# Side-chain changes in a minibinder for a Burkholderia protein

The target is the surface-adhesin protein E-like domain-containing protein of the Burkholderia cepacia complex.

Target sequence: MGVDSETYKASGDNRDFWTKQDYKKTQKTLSGKPYISIVAKWHINCANDTWSAASISYYDKLGRIVVTAPTTGTSDITPDTIAQVVERAVCK

Starting binder sequence: FSERDLDTVDEVIALHNANASKRVQRNQAAKIKNPELRRMALEAISGGTDEALAALRRRTLRRLNQ

Modelled complex:
């Protein structure tokens, strides 16, 4: 998973950025739609240790969106999760 | 299972992987119209582990092959 440095924004305790998770092999949704990456926009609050994903989108190899999940709402960042690793990186 | 219900299951799994609360996950699962699939999703959310959600995906695929 990679953070896009060009879209990264830090303002006070808030960090806003996009991430992309790439796969080596084509994945399929349960309905059979192919995808190779998941792109998400994150909001992290470093003071509260919370985060949300404003959007989560699945992309095929042609760059087309095949599934979009709704926003997650704000959640506490849980120890030993990918969210905590990302929080440590962006909240320095 | 309808395409929309299947996409909703994938959305629940995506919310889990994005560390959304169980309440957010259950709210999404409630949109599943098929009652068996909805029950399977709610059970997986209650378990709360990565394995429980991975098992949900596998079980759904098995049912699709019927």
């Amino acid at each position: 998973m990679g953070v896009d440095s060009e879209t990264y924004k830090a303002s006070g305790d808030n960090r806003d950025f996009w991430t992309k998770q790439d796969y080596k092999k084509t994945q399929k949704t349960l309905s059979g739609k192919p995808y190779i990456s998941i792109v998400a926009k994150w909001h992290i609050n470093c003071a509260n240790d919370t985060w949300s994903a404003a959007s989560i989108s699945y992309y095929d190899k042609l760059g087309r969106i095949v599934v979009t999940a709704p926003t997650t709402g704000t959640s506490d960042i849980t120890p030993d999760t990918i969210a905590q690793v990302v929080e440590r990186a962006v909240c320095k | 299972f309808s395409e929309r219900d299947l996409d909703t299951v994938d959305e629940v799994i995506a919310l889990h992987n994005a560390n959304a609360s169980k309440r957010v996950q259950r709210n999404q699962a409630a949109k599943i119209k098929n009652p068996e699939l909805r029950r399977m999703a709610l059970e997986a959310i209650s378990g709360g582990t990565d394995e429980a959600l991975a098992a949900l995906r596998r079980r759904t695929l098995r049912r699709l092959n019927q």

All structures and binding outcomes here are computed predictions, not measurements.

## Q28H

In helix 2 of the starting binder, our first template, Gln28 rests against target Pro70. What happens if it becomes histidine?

Prediction: The change is predicted to be neutral, so the template stays. His28 also rests on Pro70, which suggests that either side chain can supply this contact.

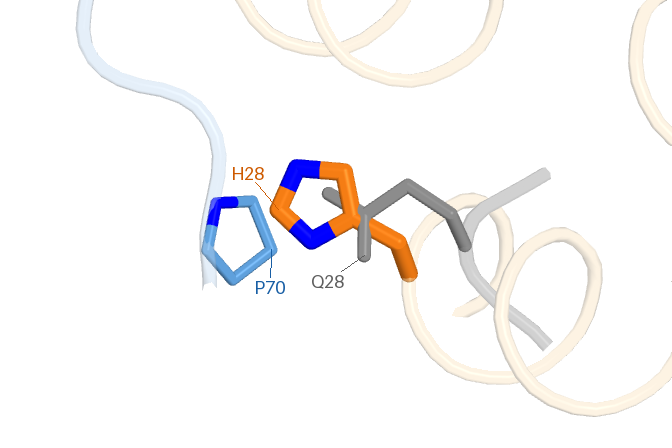
Q28H beside target Pro70, with the old side chain in gray, the new in orange and the target in blue. These views use one predicted model apiece and draw its polar contacts as dashes; the discussion ignores those that don't recur across predictions.

## A14T

Ala14, in binder helix 1, touches target Tyr58. How does the larger threonine fare?

Prediction: This variant is a better predicted binder and becomes the template. Thr14 packs against target Ile56, Tyr58 and Ala69 and hydrogen-bonds to Tyr58. Its methyl and hydroxyl groups probably suit a largely nonpolar surface that also offers a polar partner.

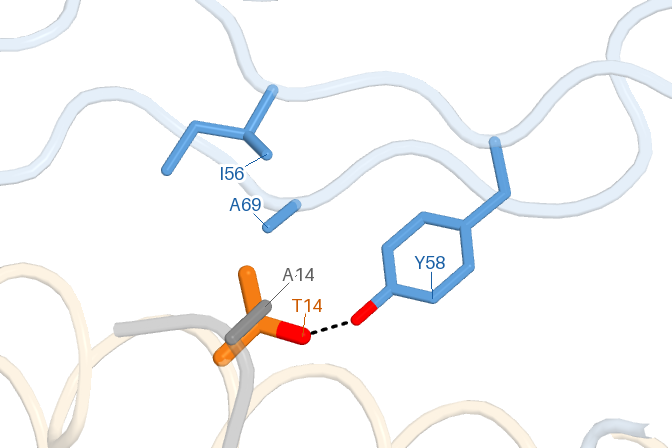
A14T with target Ile56, Tyr58 and Ala69.

## E11I

A turn earlier in helix 1, Glu11 lies against target Val67, Thr68 and Ala69. What does isoleucine do in its place?

Prediction: E11I is predicted to be beneficial and is carried forward. Of those neighbors Ile11 keeps only Val67, while binder Thr14 trades target Ala69 for Ile38. The gain may come from taking a charge off a hydrophobic patch, where a carboxylate gives up water for little return.

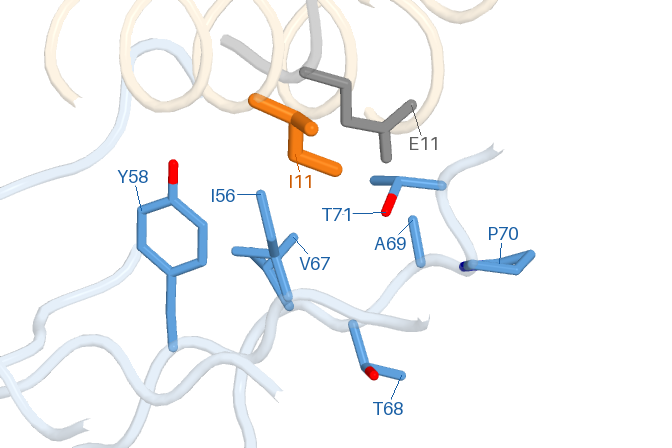
E11I among target residues including Ile56, Val67 and Ala69.

## D10P

Asp10, in binder helix 1, touches target Thr29 and Leu30 and hydrogen-bonds to the Leu30 backbone. Its own backbone bonds to target Tyr58. What follows from a proline here?

Prediction: The result is a far poorer predicted binder, and Asp10 stays. The variant cannot be placed reliably on the target. Proline lacks aspartate's hydrogen-bonding side chain, a likely cause, and may also distort the helix.

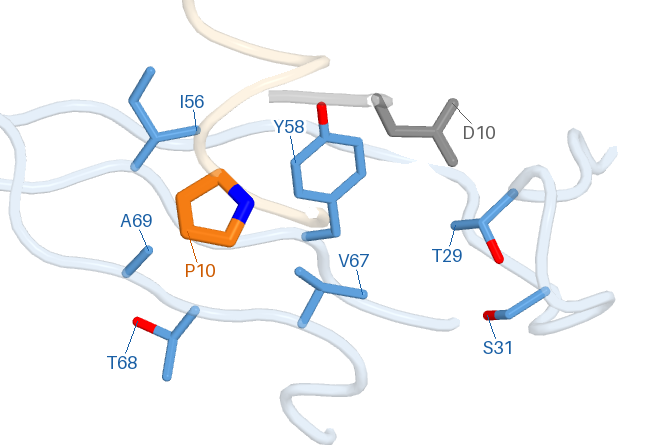
D10P laid onto the template's pose, near target Thr29, Ser31 and Tyr58.

## D10L

Leucine is nonpolar, suits helices and branches much as aspartate does. How does it fare in place of binder Asp10, against target Thr29 and Leu30?

Prediction: D10L is predicted to be strongly deleterious and is dropped. Again no dependable bound arrangement emerges. Since leucine should preserve the helix, the lost hydrogen bond to the target's Leu30 backbone is a plausible common cause.

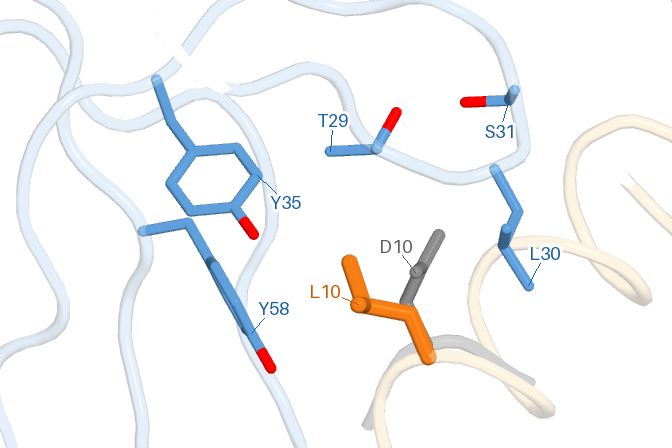
D10L with target Thr29, Leu30, Ser31, Tyr35 and Tyr58.

## N27L

Asn27, in binder helix 2, hydrogen-bonds to the backbone and side chain of target Thr72. What would you expect from leucine?

Prediction: The effect is predicted to be neutral, and the template keeps Asn27. Leu27 only grazes target Thr72 and Gly73. The lost bonds may be worth little because water can replace them, or a new contact between binder Ala18 and target Trp42 may compensate.

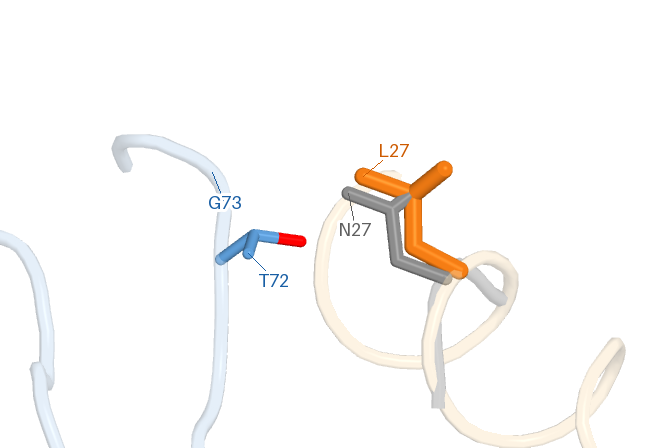
N27L beside target Thr72 and Gly73.

## E3Y

Near the start of binder helix 1, Glu3 lies against target Lys33 and forms a salt bridge with it. What if it becomes tyrosine?

Prediction: This is neither a better nor a poorer predicted binder, so Glu3 remains. Tyr3 leans on target Ser31 instead, which may offset the lost salt bridge in this template.

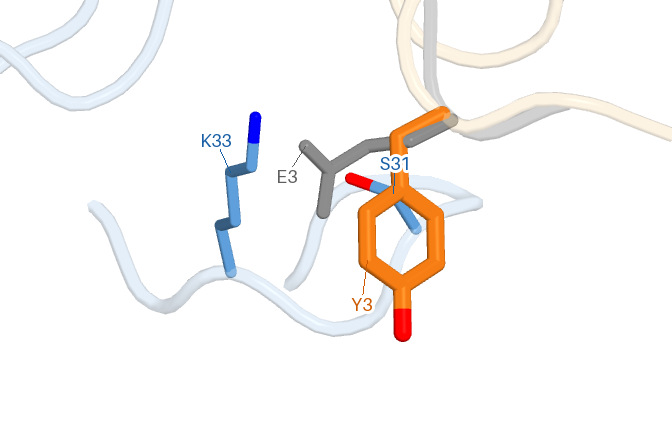
E3Y with target Ser31 and Lys33.

## D7I

Asp7, also in helix 1, hydrogen-bonds to target Ser31, pairs with the charge of Lys33 and touches Val67. How does isoleucine compare?

Prediction: D7I gives a poorer predicted binder and is set aside. Ile7 keeps the Val67 contact but neither polar interaction, and binder Glu3 stops packing against Lys33. Nonpolar contact apparently cannot replace what the carboxylate provides here.

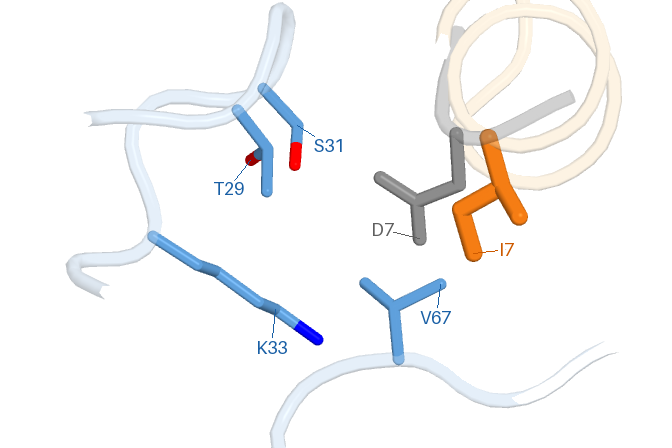
D7I with target Thr29, Ser31, Lys33 and Val67.

## V24T

Val24, in binder helix 2, sits against Gly73 and Thr74 in a target loop. Threonine swaps one of its methyl groups for a hydroxyl. Does that matter?

Prediction: The swap is predicted to be neutral, leaving the template as it is. Thr24 only brushes the loop from Thr72 to Ser75, so valine's closer packing probably contributes little.

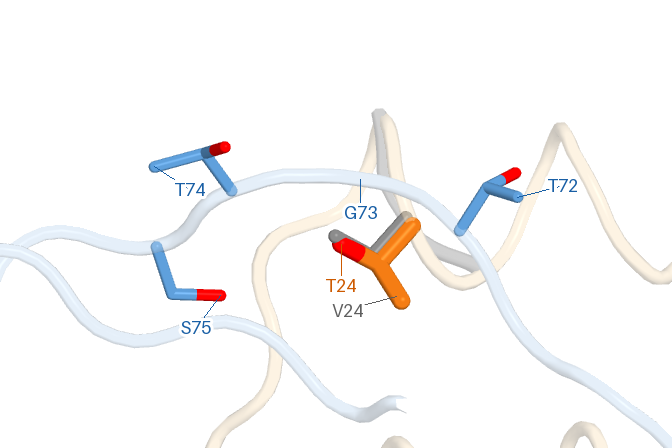
V24T along target Thr72, Gly73, Thr74 and Ser75.

## A20E

In the binder loop after helix 1, Ala20 touches target Trp51. What is the effect of glutamate?

Prediction: Glutamate is predicted to be deleterious, and Ala20 is retained. Glu20 leaves Trp51 for target Trp42 and hydrogen-bonds to target Ser75 and the Ala53 backbone. Those bonds may not repay the cost of partly burying a charge beside aromatic rings.

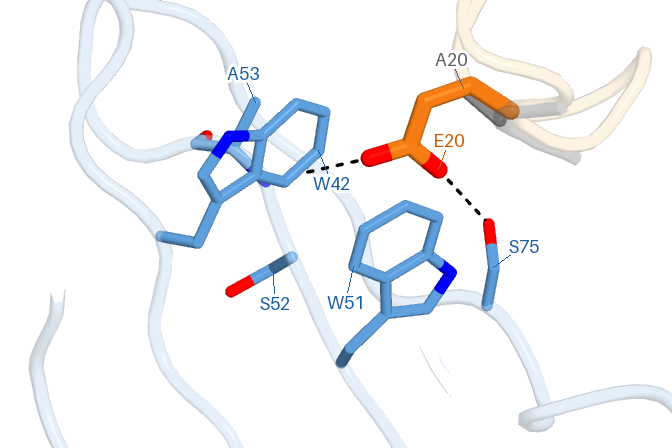
A20E with target Trp42, Trp51, Ser52, Ala53 and Ser75.

## D10Y

Return to binder Asp10 and its hydrogen bond to the backbone of target Leu30. What does tyrosine, with a ring and a hydroxyl, do here?

Prediction: D10Y is a much poorer predicted binder, so the template is unchanged. Its position on the target is uncertain, leaving no contacts to interpret. Together with proline and leucine, it suggests that this site needs a short hydrogen-bond acceptor.

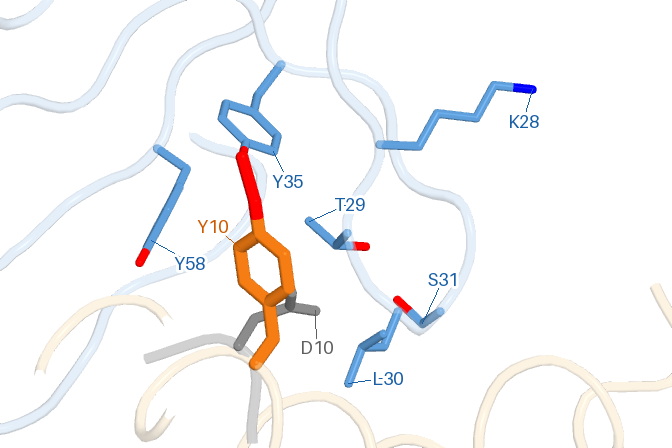
D10Y near target residues including Thr29, Leu30 and Tyr58.

## I11Y

Ile11, in binder helix 1, contacts target Val67. What happens when a longer, aromatic tyrosine takes over?

Prediction: The change is predicted to be highly deleterious, and Ile11 stays. Tyr11 reaches target Ile56, Ala69, Pro70 and Thr72 and bonds to the Pro70 backbone. However, binder Thr14 loses target Ile38, and binder Leu15 shifts from target Ile56 and Thr71 to Thr72. The ring seems to win its contacts by displacing its neighbors.

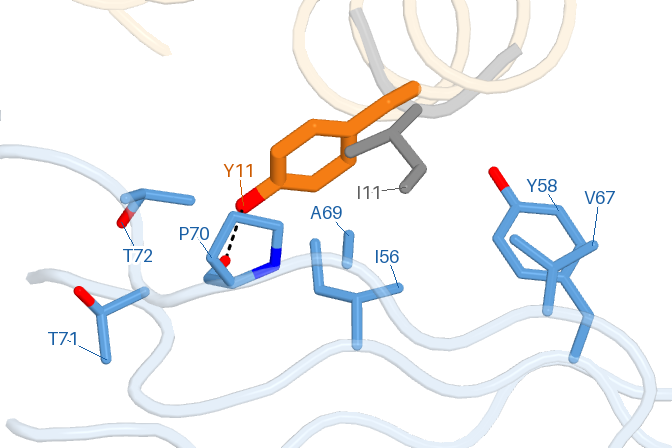
I11Y among target residues including Ile56, Val67, Pro70 and Thr72.

## T14Y

Binder Thr14 packs against target Ile38 and Ile56 and hydrogen-bonds to Tyr58. How does tyrosine fare on this turn of helix 1?

Prediction: T14Y yields a better predicted binder, our new template. Tyr14 keeps both isoleucine contacts without the Tyr58 bond, while binder Ile11 gains target Ile56 and binder Ala18 gains target Trp51. The large ring probably fills the space over these hydrophobic strands more fully.

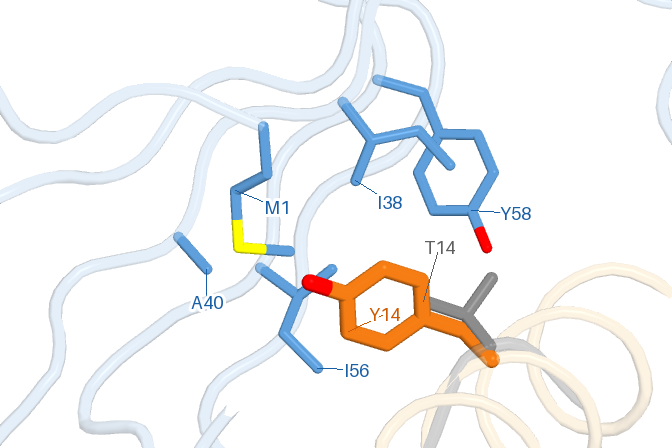
T14Y with target Met1, Ile38, Ala40, Ile56 and Tyr58.

## Y14H

Binder Tyr14 now lies on target Ile38 and Ile56. What if we exchange its ring for histidine's?

Prediction: The exchange is predicted to be deleterious, so Tyr14 is kept. His14 touches the same isoleucines, but binder Ile11 loses target Ile56 and Ala69, and binder Ala18 loses target Trp51. A smaller, more polar ring may seat the helix less well.

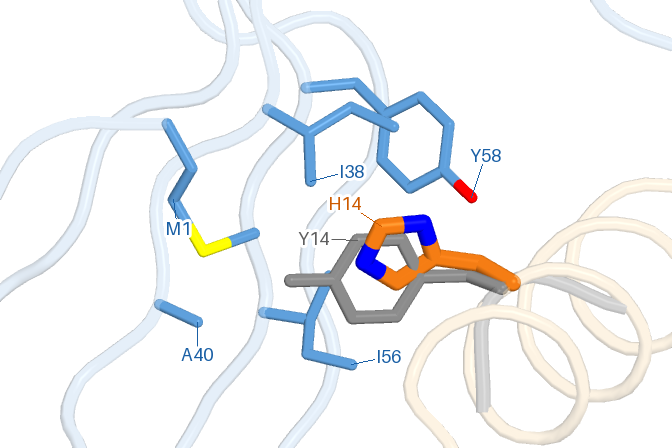
Y14H with target Met1, Ile38, Ala40, Ile56 and Tyr58.

## E3Y with Tyr14 in place

Binder Glu3 still forms its salt bridge with target Lys33. What does tyrosine do at position 3 now that the template carries Tyr14?

Prediction: This time the variant is a poorer predicted binder, and Glu3 stays. Tyr3 again touches target Ser31, but binder Leu15 now slips from target Ile56 and Thr71 to Thr72, and binder Asn27 loses its bond to the Thr72 backbone. The salt bridge disappears in both templates, so these distant shifts may explain the difference.

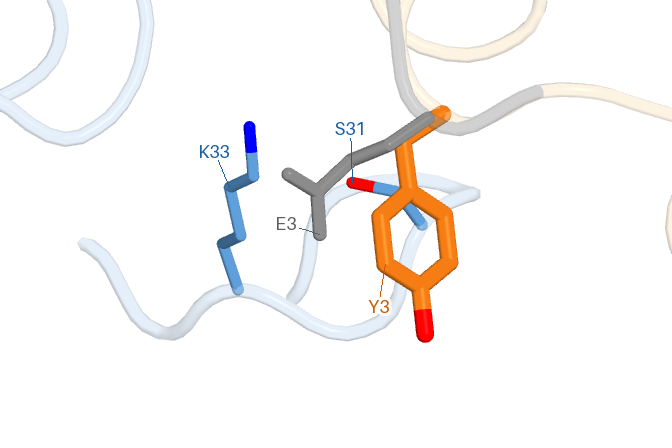
E3Y in the Tyr14 template, with target Ser31 and Lys33.

## N19G

Asn19, in the binder loop just past helix 1, touches target Thr81. What comes of removing its side chain with glycine?

Prediction: N19G is predicted to be beneficial and joins the template. Gly19 itself makes little contact, but binder Ala18 gains target Trp42 and a backbone-to-backbone hydrogen bond with target Ala83. Binder Tyr14 also bonds to Trp42. Glycine's wider range of backbone angles may let the helix end settle closer.

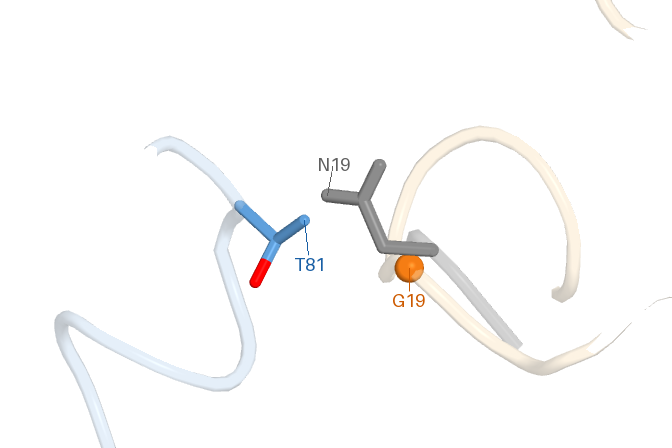
N19G beside target Thr81.

## N17G

Asn17, near the end of binder helix 1, only skims target Ile82. What does glycine do here?

Prediction: A far poorer predicted binder results, and Asn17 is retained. Gly17 still skims Ile82, but binder Tyr14 loses its bond to target Trp42, and binder Ala18 its packing there. Glycine tends to destabilize helices, so it may loosen the turn that positions both residues.

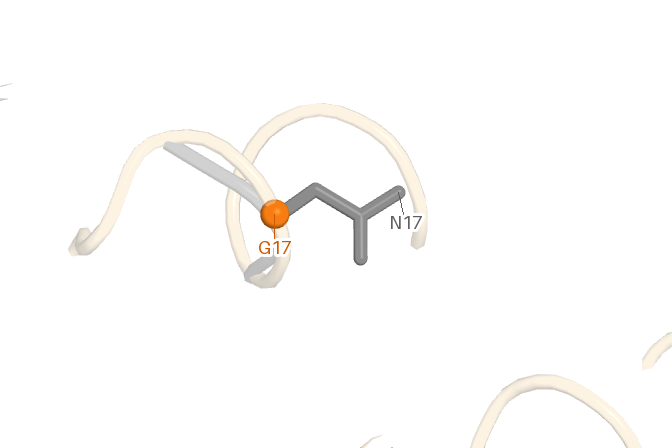
N17G, with no target residue near enough to draw.

## R23L

Arg23, in binder helix 2, has no lasting contact with the target. Does replacing it with leucine make a difference?

Prediction: R23L is predicted to be neutral and is not adopted. Leu23 finds no steady partner either, presumably because this position lies outside the interface.

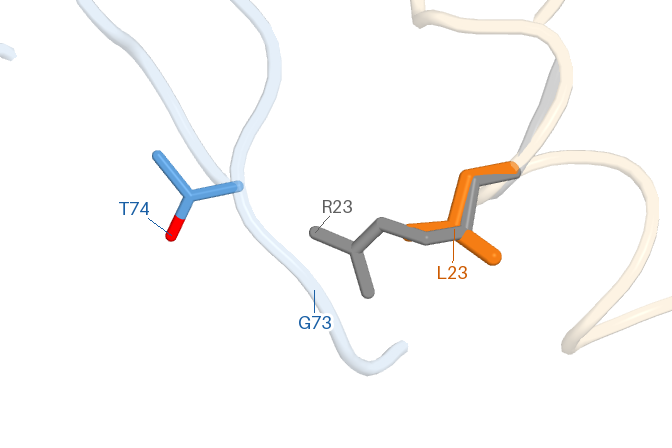
R23L with target Gly73 and Thr74.

## What this target wants from a binder

The best design carries E11I, A14Y (by way of threonine) and N19G, and is a far better predicted binder than the start.

Final sequence: FSERDLDTVDIVIYLHNAGASKRVQRNQAAKIKNPELRRMALEAISGGTDEALAALRRRTLRRLNQ

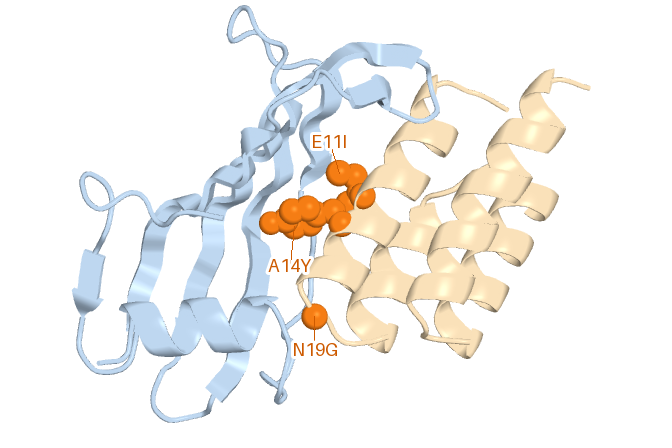
The final complex, with the target in pale blue, the binder in pale orange and side chains that differ from the start as orange spheres.

The predictions favor an interface carried by binder helix 1. Its early turns want carboxylates: above all Asp10 for the backbone of target Leu30, then Asp7 for target Ser31 and Lys33 and, depending on the template, Glu3 for Lys33. Binder Leu6, Val9, Arg57, Thr60 and Leu61 surround target Leu30, though no variant tests them.

Farther along, the target's hydrophobic strands favor a compact nonpolar isoleucine at binder position 11 and a large tyrosine ring at 14, which covers target Ile38, Ala40 and Ile56 and bonds to Trp42. In the binder loop, the predictions favor small residues, Gly19 and Ala20. Positions 23, 24, 27 and 28 in helix 2 each tolerate the one change tried.

The predictions argue against replacing the binder's Asp7 or Asp10, and against glutamate at 11 or 20, tyrosine at 11, histidine in place of Tyr14 and glycine within the helix at 17. New contacts alone do not make a better predicted binder, so judge each change also by what its neighbors gain or lose.